User: The target is a putative transposase from Leptospira, a YhgA-like domain-containing protein, and the starting design is a 73-residue minibinder.

Target: MGDRFLDQFVLTKQETDVFQDFIPDFKIDLFNLKGIELKKKLESITFQVTLGVVQKIREGDLEFVSHLPGLFSLLVGIEEESKRVTILRKLLLYIYWVRDLKPTELKRVLAISKLEQYEELTMTTAERLISEGIQQGKIEGRIEEKLEVAGKMLKKGIDLKTVLEITGFSEKTLKENGIL

Starting design: SNSSGKVVIAVLPDPDSPDGQRVVVFATKAEAEAKFNELYEERKAKGASKRKLPKHRAGFNLFMDILEEEDAQ

Here is the predicted structure of the unmutated complex.
């Protein structure tokens, strides 16, 4: 397959090489670029972890999970703990939104990544995603989104009582819609 | 004070990409948001699923939010 998208833009060889080392097949487009700070952004831990997660998110569950420790362990290099926690929470939120991974799987990733002190974050982030999805459905009045959120909660291992309390559905309703 | 060049890196939907997404570098957040909204509305008008569209916005918001925090000092 032909040249990468990066080869179509005015990047220095050094900038292109940094992208190639971390994100070999991800397409990048330059739009109204004024930048002299692109290299600094490309080298940051935050950028590398985030872009790596976005690139690997399309893989199968097992392959994606196998790549996560290499990405998440980079977060150890973020000196300020509050920043590290904030970024990790946002990445977990994204992963749960896009994939059907369970908190137990992500706890193992954190343990391997030397981030075991944050294992509870996998569950609190899953609960936050569910609460936010229900509020979006309530505001927009879309029952189908609420049902789908309830199903995701159960797949992620959240107990039925909590699911019923958060979603407002009855157990009967979930059974009638094929979620139980 | 320095006008010489912060950039904004965003992940945008791209149905023609093998990954369904691409990274685009912008000079400003306003330009990135304008382009995302253009692509979002284009896909909505073409009947893109109500489920897929929020995921695109979530991915865009994640990337913008995380990288803005990196620039805050």
């Amino acid at each position: 397959m032909g040249d990468r998208f990066l080869d179509q833009f005015v990047l220095t060889k050094q900038e292109t090489d940094v992208f190639q080392d971390f994100i070999p097949d991800f397409k990048i487009d330059l739009f109204n670029l004024k930048g002299i700070e692109l290299k600094k952004k490309l080298e940051s831990i935050t950028f590398q972890v985030t872009l790596g997660v976005v690139q690997k998110i399309r893989e199968g569950d097992l392959e994606f999970v196998s790549h996560l420790p290499g990405l998440f362990s980079l977060l150890v290099g973020i000196e300020e703990e509050s920043k590290r926690v904030t970024i990790l929470r946002k990445l977990l939120l994204y992963i749960y939104w896009v994939r059907d991974l369970k908190p137990t799987e992500l706890k193992r990733v954190l343990a391997i990544s030397k981030l075991e002190q944050y294992e509870e974050l996998t569950m609190t982030t899953a609960e936050r995603l569910i609460s936010e999805g229900i509020q979006q459905g309530k505001i927009e009045g879309r029952i189908e989104e609420k049902l789908e959120v309830a199903g995701k909660m159960l797949k992620k291992g959240i107990d039925l009582k909590t699911v019923l309390e958060i979603t407002g559905f009855s157990e009967k309703t979930l059974k009638e819609n094929g979620i139980l | 004070s320095n006008s010489s060049g912060k950039v904004v890196i965003a992940v945008l939907p791209d149905p023609d990409s093998p990954d369904g997404q691409r990274v685009v570098v912008f000079a400003t957040k306003a330009e990135a948001e304008a382009k995302f909204n253009e692509l979002y509305e284009e896909r909505k008008a073409k009947g893109a699923s109500k489920r897929k569209l929020p995921k695109h916005r979530a991915g865009f918001n994640l990337f913008m939010d995380i990288l803005e925090e990196e620039d805050a000092q």

How does the design sit on the target?

Expert: The structures and binding outcomes here are all computed predictions, not measurements. The binder's second strand pairs with the target backbone at Lys27, Asp29 and Phe31. Its second helix lays Leu62, Phe63, Ile66 and Leu67 across a helical target surface that includes Phe47, Thr50, Leu51 and Tyr94. Around that patch, binder Asp65 and Glu69 form salt bridges with target Lys90, while binder Asp19, Glu70 and Asp71 pair with target Arg58, Lys83 and Lys41, respectively.

Each trial is compared with the working design, the best one so far.

User: What does G5Y do?

Expert: It scores below the start. Binder Gly5 lies in a loop and only grazes target Glu37. With tyrosine there, the binder cannot be placed reliably, perhaps because the loop needs glycine's flexibility or lacks room for a ring.

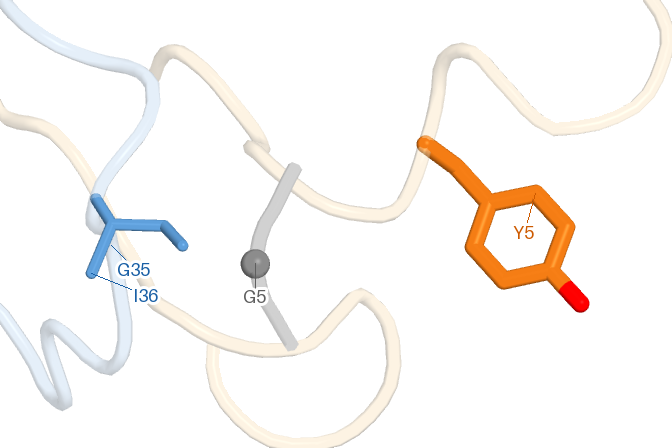
G5Y on the earlier pose near target Gly35 and Ile36, with the old residue gray, the new one orange and target residues blue. These views use one predicted model apiece and draw its polar contacts as dashes; the discussion ignores those that don't recur across predictions.

User: And L67N, in the second helix?

Expert: Predicted affinity falls, so leucine stays. Binder Leu67 rests against target Phe47, and the variant has no dependable pose. Trading a hydrophobic contact for a polar amide plausibly costs too much in this design.

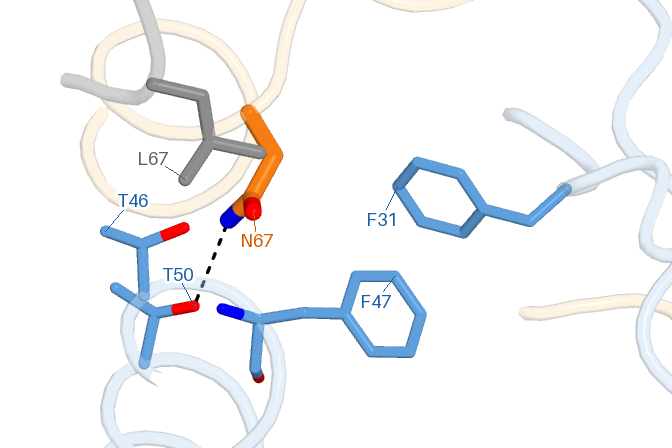
L67N with target Phe31, Thr46, Phe47 and Thr50.

User: How does D19M+A58M+I66Q fare?

Expert: It ranks lower, with its placement uncertain. Methionine cannot keep binder Asp19's salt bridge to target Arg58, and glutamine puts a polar group where Ile66 meets target Thr46, Thr50, Lys90 and Leu91. Binder Ala58 only brushes target Trp97. Any of the three edits could contribute.

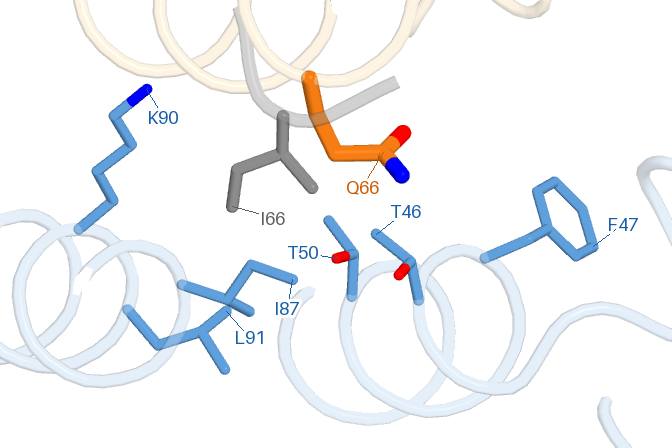
I66Q on the earlier pose, among target Thr46, Thr50, Lys90 and Leu91.

User: What about L62S?

Expert: This is expected to be a weaker binder. Binder Leu62 lies against target Lys90 and Tyr94. Serine is probably too short and polar to cover the lysine's carbon chain and the aromatic ring, though there is no trustworthy pose to check.

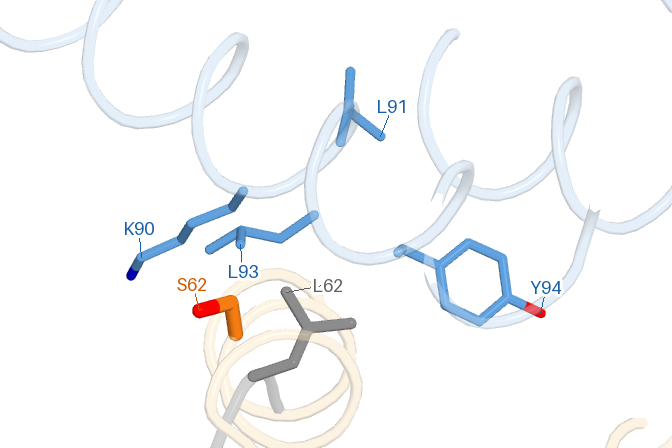
L62S beside target Lys90, Leu91 and Tyr94.

User: What happens with V25A, in the second strand?

Expert: Predicted affinity rises, and this becomes the working design. Binder Val25 makes backbone hydrogen bonds with target Asp29 and Phe31 and touches Leu30, Leu33 and Leu38. Alanine keeps only the Asp29 bond. Elsewhere, binder Gln21 gains a hydrogen bond to the backbone of target Val54, while binder Asp19 loses its salt bridge. With so much lost, the contacts do not readily explain the gain.

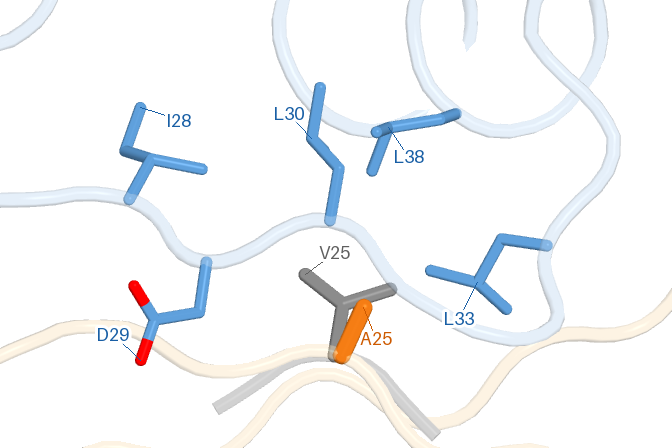
V25A with target Asp29, Leu30, Leu33 and Leu38.

User: From there, what does R22Y+A25I+I66Q give?

Expert: It scores far below the working design and yields no reliable complex. Tyrosine removes the charge that pairs binder Arg22 with target Asp29, isoleucine adds bulk at 25, and glutamine replaces the hydrophobic Ile66 beside target Thr50, Lys90 and Leu91. Their effects cannot be separated.

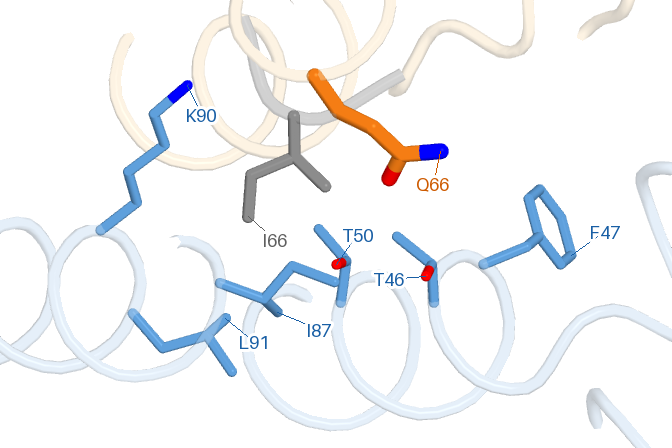
I66Q overlaid on the earlier pose, near target Thr50, Lys90 and Leu91.

User: What about L67N with Ala25 in place?

Expert: It ranks far higher and is carried forward. In the Ala25 design, binder Leu67 only skims target Thr46 and Phe47. Asparagine hydrogen-bonds to target Lys41 and also sits against Phe47. The binder repositions, bringing its Ala25 onto target Leu38 and its Val7 into a backbone hydrogen bond with target Glu37.

The same edit ranks lower alongside Val25, so its effect depends on position 25. A likely reading is that leucine now has little packing to give up, while the amide can reach a partner.

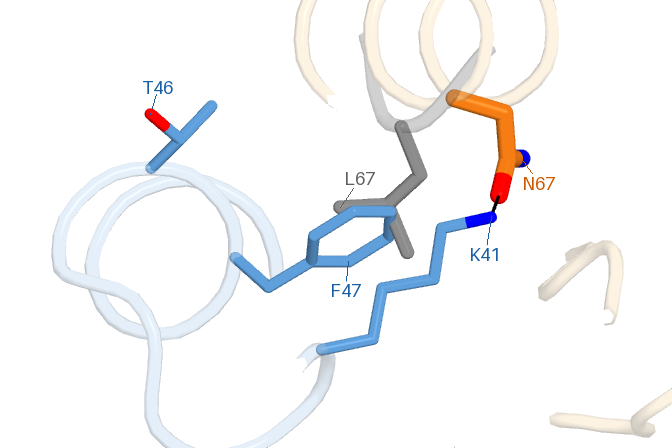
L67N with target Lys41, Thr46 and Phe47.

User: How does F63G do?

Expert: Predicted affinity falls sharply. Binder Phe63 covers target Phe47, Thr50, Leu51 and Val54, and without it no convincing pose emerges. Glycine presumably leaves that largely hydrophobic patch unfilled and may also loosen the helix.

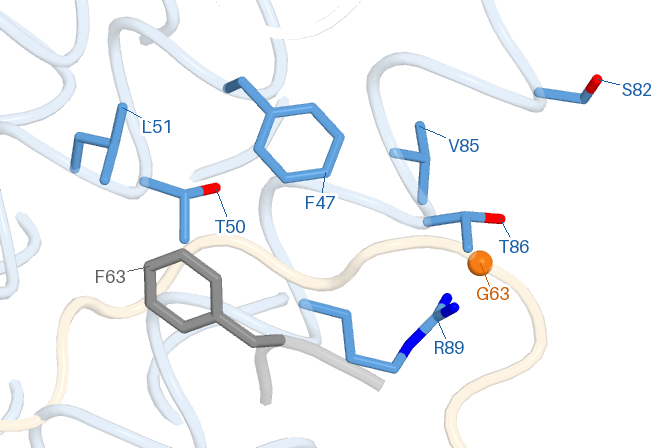
F63G on the earlier pose, with target Phe47, Thr50 and Leu51.

User: And D19E?

Expert: It ranks about level, so the working design keeps Asp19. That loop residue touches target Arg58 and makes a backbone hydrogen bond with it, whereas glutamate finds no lasting partner. Binder Val23 picks up target Phe5, so either the changes offset each other or the loop contact matters little.

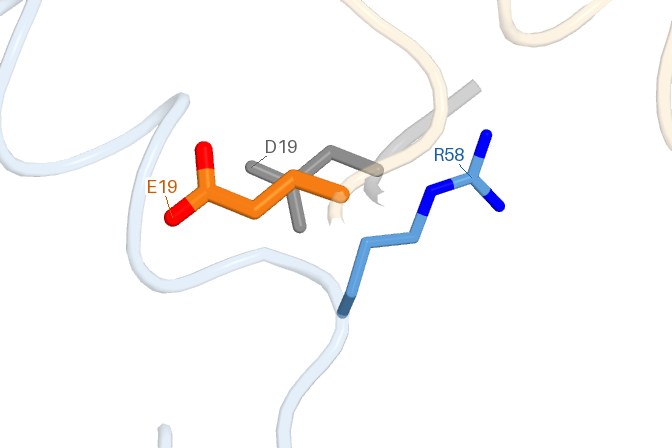
D19E beside target Arg58.

User: What does E70D do, near the end of the second helix?

Expert: The variant scores below the working design. Binder Glu70 hydrogen-bonds to target Thr46, forms a salt bridge with Lys83 and leans on Thr46 and Phe47. In an altered pose, aspartate retains only the Phe47 contact. The charge is the same, which suggests that glutamate's extra reach is what counts.

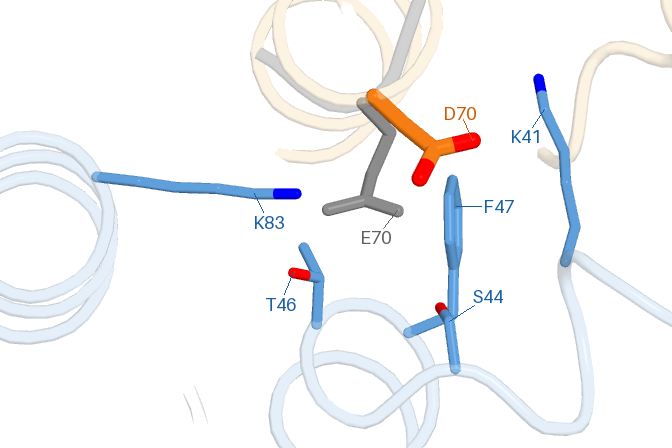
E70D with target Thr46, Phe47 and Lys83.

User: What about N67F?

Expert: It is expected to be a much weaker binder. Phenylalanine still meets target Phe47 but cannot make asparagine's hydrogen bond to Lys41. The binder moves, and its Val7, Ile9 and Ala25 lose interactions with target Glu37, Leu42 and Leu38, respectively. The large ring seems to disturb the fit well beyond its own site.

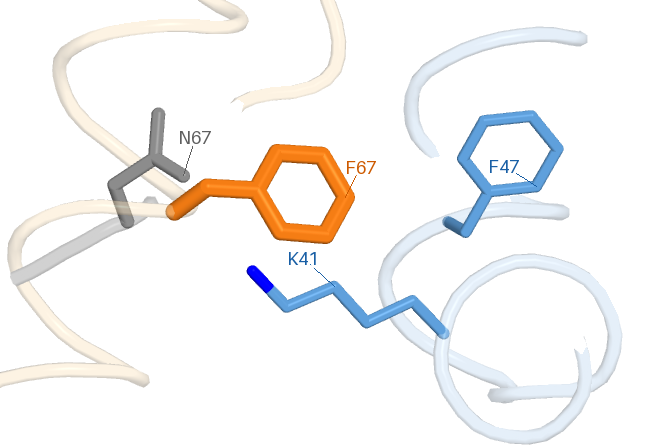
N67F beside target Lys41 and Phe47.

User: How does A25L compare?

Expert: It ranks far lower. Binder Ala25 touches target Leu38, while leucine makes backbone bonds with target Asp29 and Phe31 and contacts Leu30, Leu33 and Phe47. That looks richer locally, but the pose changes, parting binder Val7 from target Glu37 and binder Ile9 from target Leu38. Bulk here may force a less favorable seating overall.

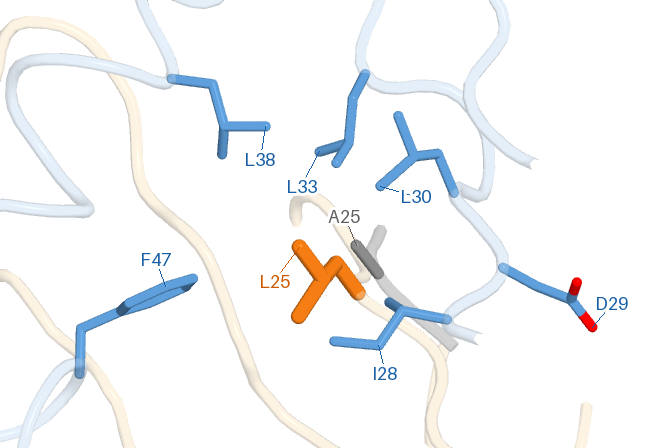
A25L with the old binder laid onto the new pose, near target Asp29, Leu30, Leu33 and Leu38.

User: And N67Q?

Expert: Predicted affinity falls. Glutamine preserves the hydrogen bond to target Lys41 but loses asparagine's contact with Phe47, and binder Ala25 comes off target Leu38 as the pose adjusts. The shorter amide appears better sized to serve both neighbors.

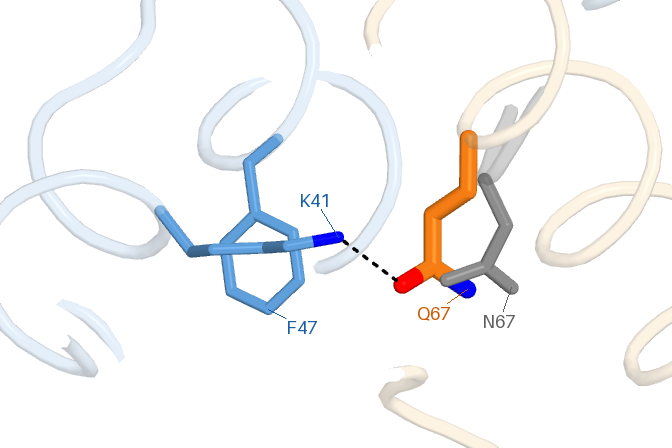
N67Q with target Lys41 and Phe47.

User: What happens with I66T?

Expert: It scores far below the working design. Binder Ile66 nestles among target Thr46, Phe47, Thr50 and Ile87, and the variant has no well-defined placement. Threonine is similarly branched but smaller and polar, so lost hydrophobic packing is the likely cost.

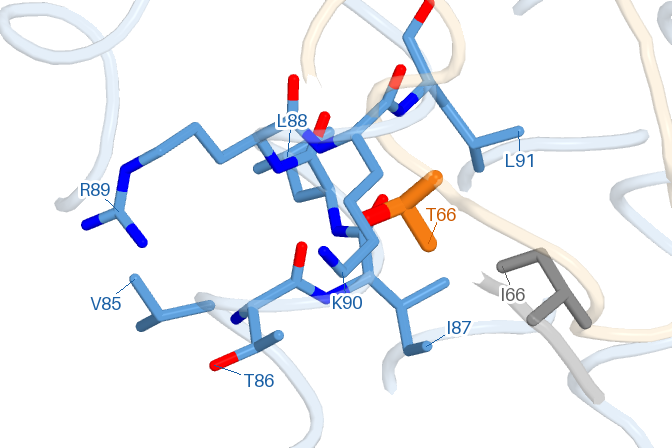
I66T on the earlier pose, near target Ile87, Lys90 and Leu91.

User: What does F63M give?

Expert: This one ranks higher, and Met63 joins the working design. It keeps phenylalanine's contacts with target Phe47 and Leu51 while giving up Thr50 and Val54. The binder resettles, with its Val11 now against target Val54 and its Gln73 against target Lys83. A flexible hydrophobic chain may ease the fit while still filling space that glycine leaves empty.

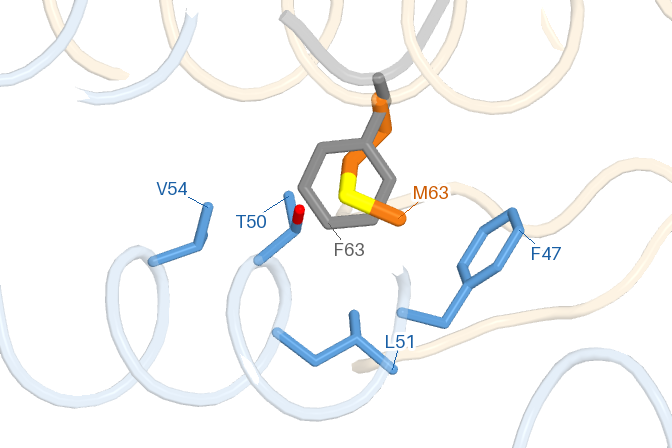
F63M among target Phe47, Thr50, Leu51 and Val54.

User: How about A25P+K52E+P54R?

Expert: Predicted affinity rises, and all three edits are kept. Binder Pro25 holds alanine's contact with target Leu38. In the second helix, Lys52 sits near the like charge of target Arg58, and glutamate turns that into a salt bridge. Binder Pro54 hardly reaches target Trp97, whereas arginine lies against it and hydrogen-bonds to the backbone of target Gly137. Both helix changes make chemical sense, but no edit is tested alone.

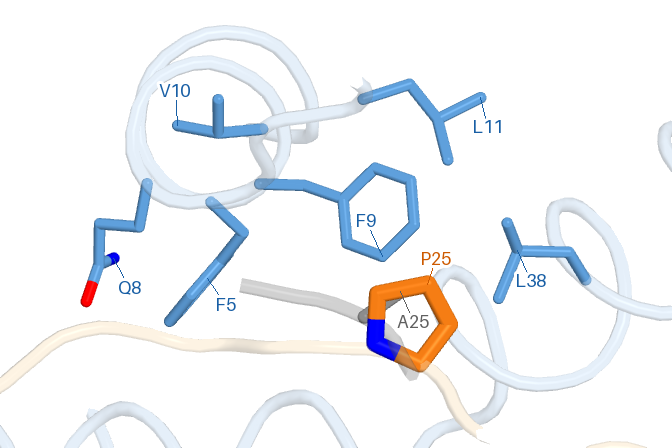
A25P near target Phe5, Phe9 and Leu38.

User: What does K50H do?

Expert: Predicted affinity is essentially unchanged, so Lys50 stays. That binder lysine only grazes target Glu144, and histidine is just as marginal near target Arg142, Glu145 and Glu148. A shift in pose adds a salt bridge from binder Arg54 to target Glu148, among other contacts, without a clear net benefit.

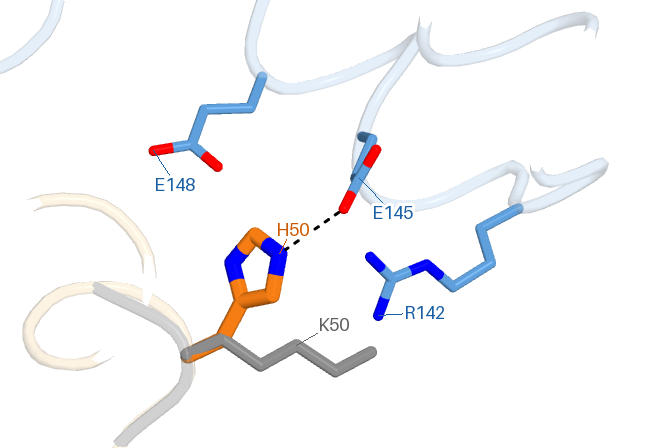
K50H with the old binder laid onto the new pose, beside target Arg142, Glu145 and Glu148.

User: And Q21L+H56D+N67M?

Expert: The combination ranks lower and is not kept. Binder Gln21 exchanges its hydrogen bond to the backbone of target Val54 for leucine's packing against Val54, Gln55 and Arg58. At binder position 56, a hydrogen bond to target Arg58 becomes a salt bridge, but binder Glu52 loses its own bridge to that arginine. Binder Met67 touches target Lys41 and Phe47 without asparagine's hydrogen bond. Lost hydrogen bonds or competition for the arginine could be responsible.

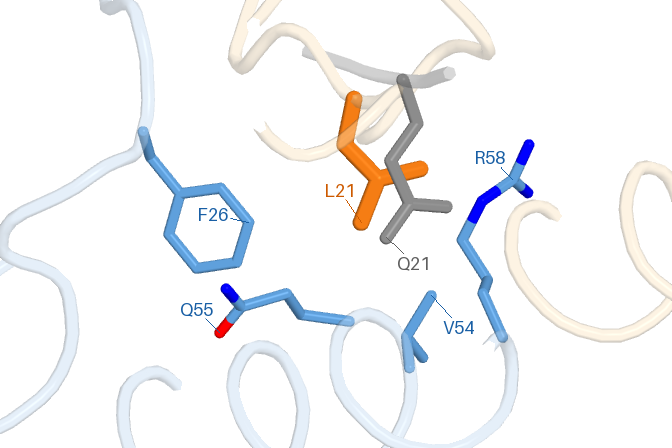
Q21L with the old binder laid onto the new pose, near target Val54, Gln55 and Arg58.

User: Which design ranks highest overall?

Expert: The one carrying V25P+K52E+P54R+F63M+L67N, which scores far above the start and has a confidently predicted interface.

Its sequence: SNSSGKVVIAVLPDPDSPDGQRVVPFATKAEAEAKFNELYEERKAKGASKRELRKHRAGFNLMMDINEEEDAQ

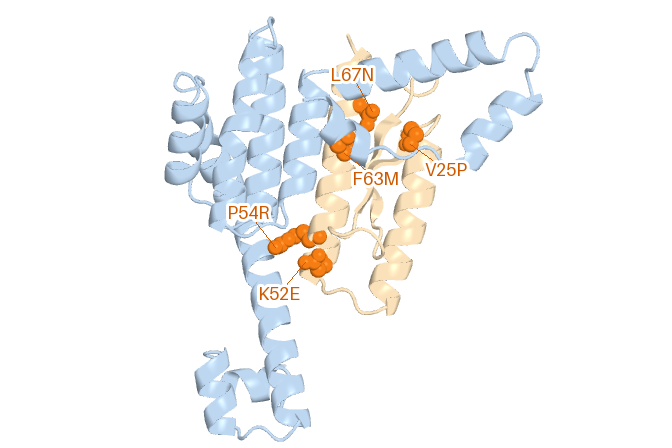
The whole final complex, with the target pale blue, the binder pale orange and side chains that differ from the start as orange spheres.

User: What does this target want from a binder?

Expert: The predictions favor a hydrophobic helix face, with binder Leu62, Met63 and Ile66 covering the target surface around Phe47, Thr50, Leu51 and Tyr94. Binder Ile9 and Val11 extend that cover to target Leu38 and Val54. Binder position 25 does best with a compact residue: alanine, or proline in the company of Glu52 and Arg54.

Around this core, they favor polar side chains of suitable length and charge. Binder Asn67 reaches both target Lys41 and Phe47 when position 25 is compact, and binder Glu70 reaches target Thr46 and Lys83. The top design also sets its Glu52 against target Arg58 and its Arg54 against target Trp97, though their separate worth is unknown. Binder positions 19 and 50 tolerate the single edits tried.

The predictions disfavor small or polar replacements at binder positions 62, 63 and 66, leucine's bulk at 25, a ring or longer amide at 67, and a shorter acid at 70.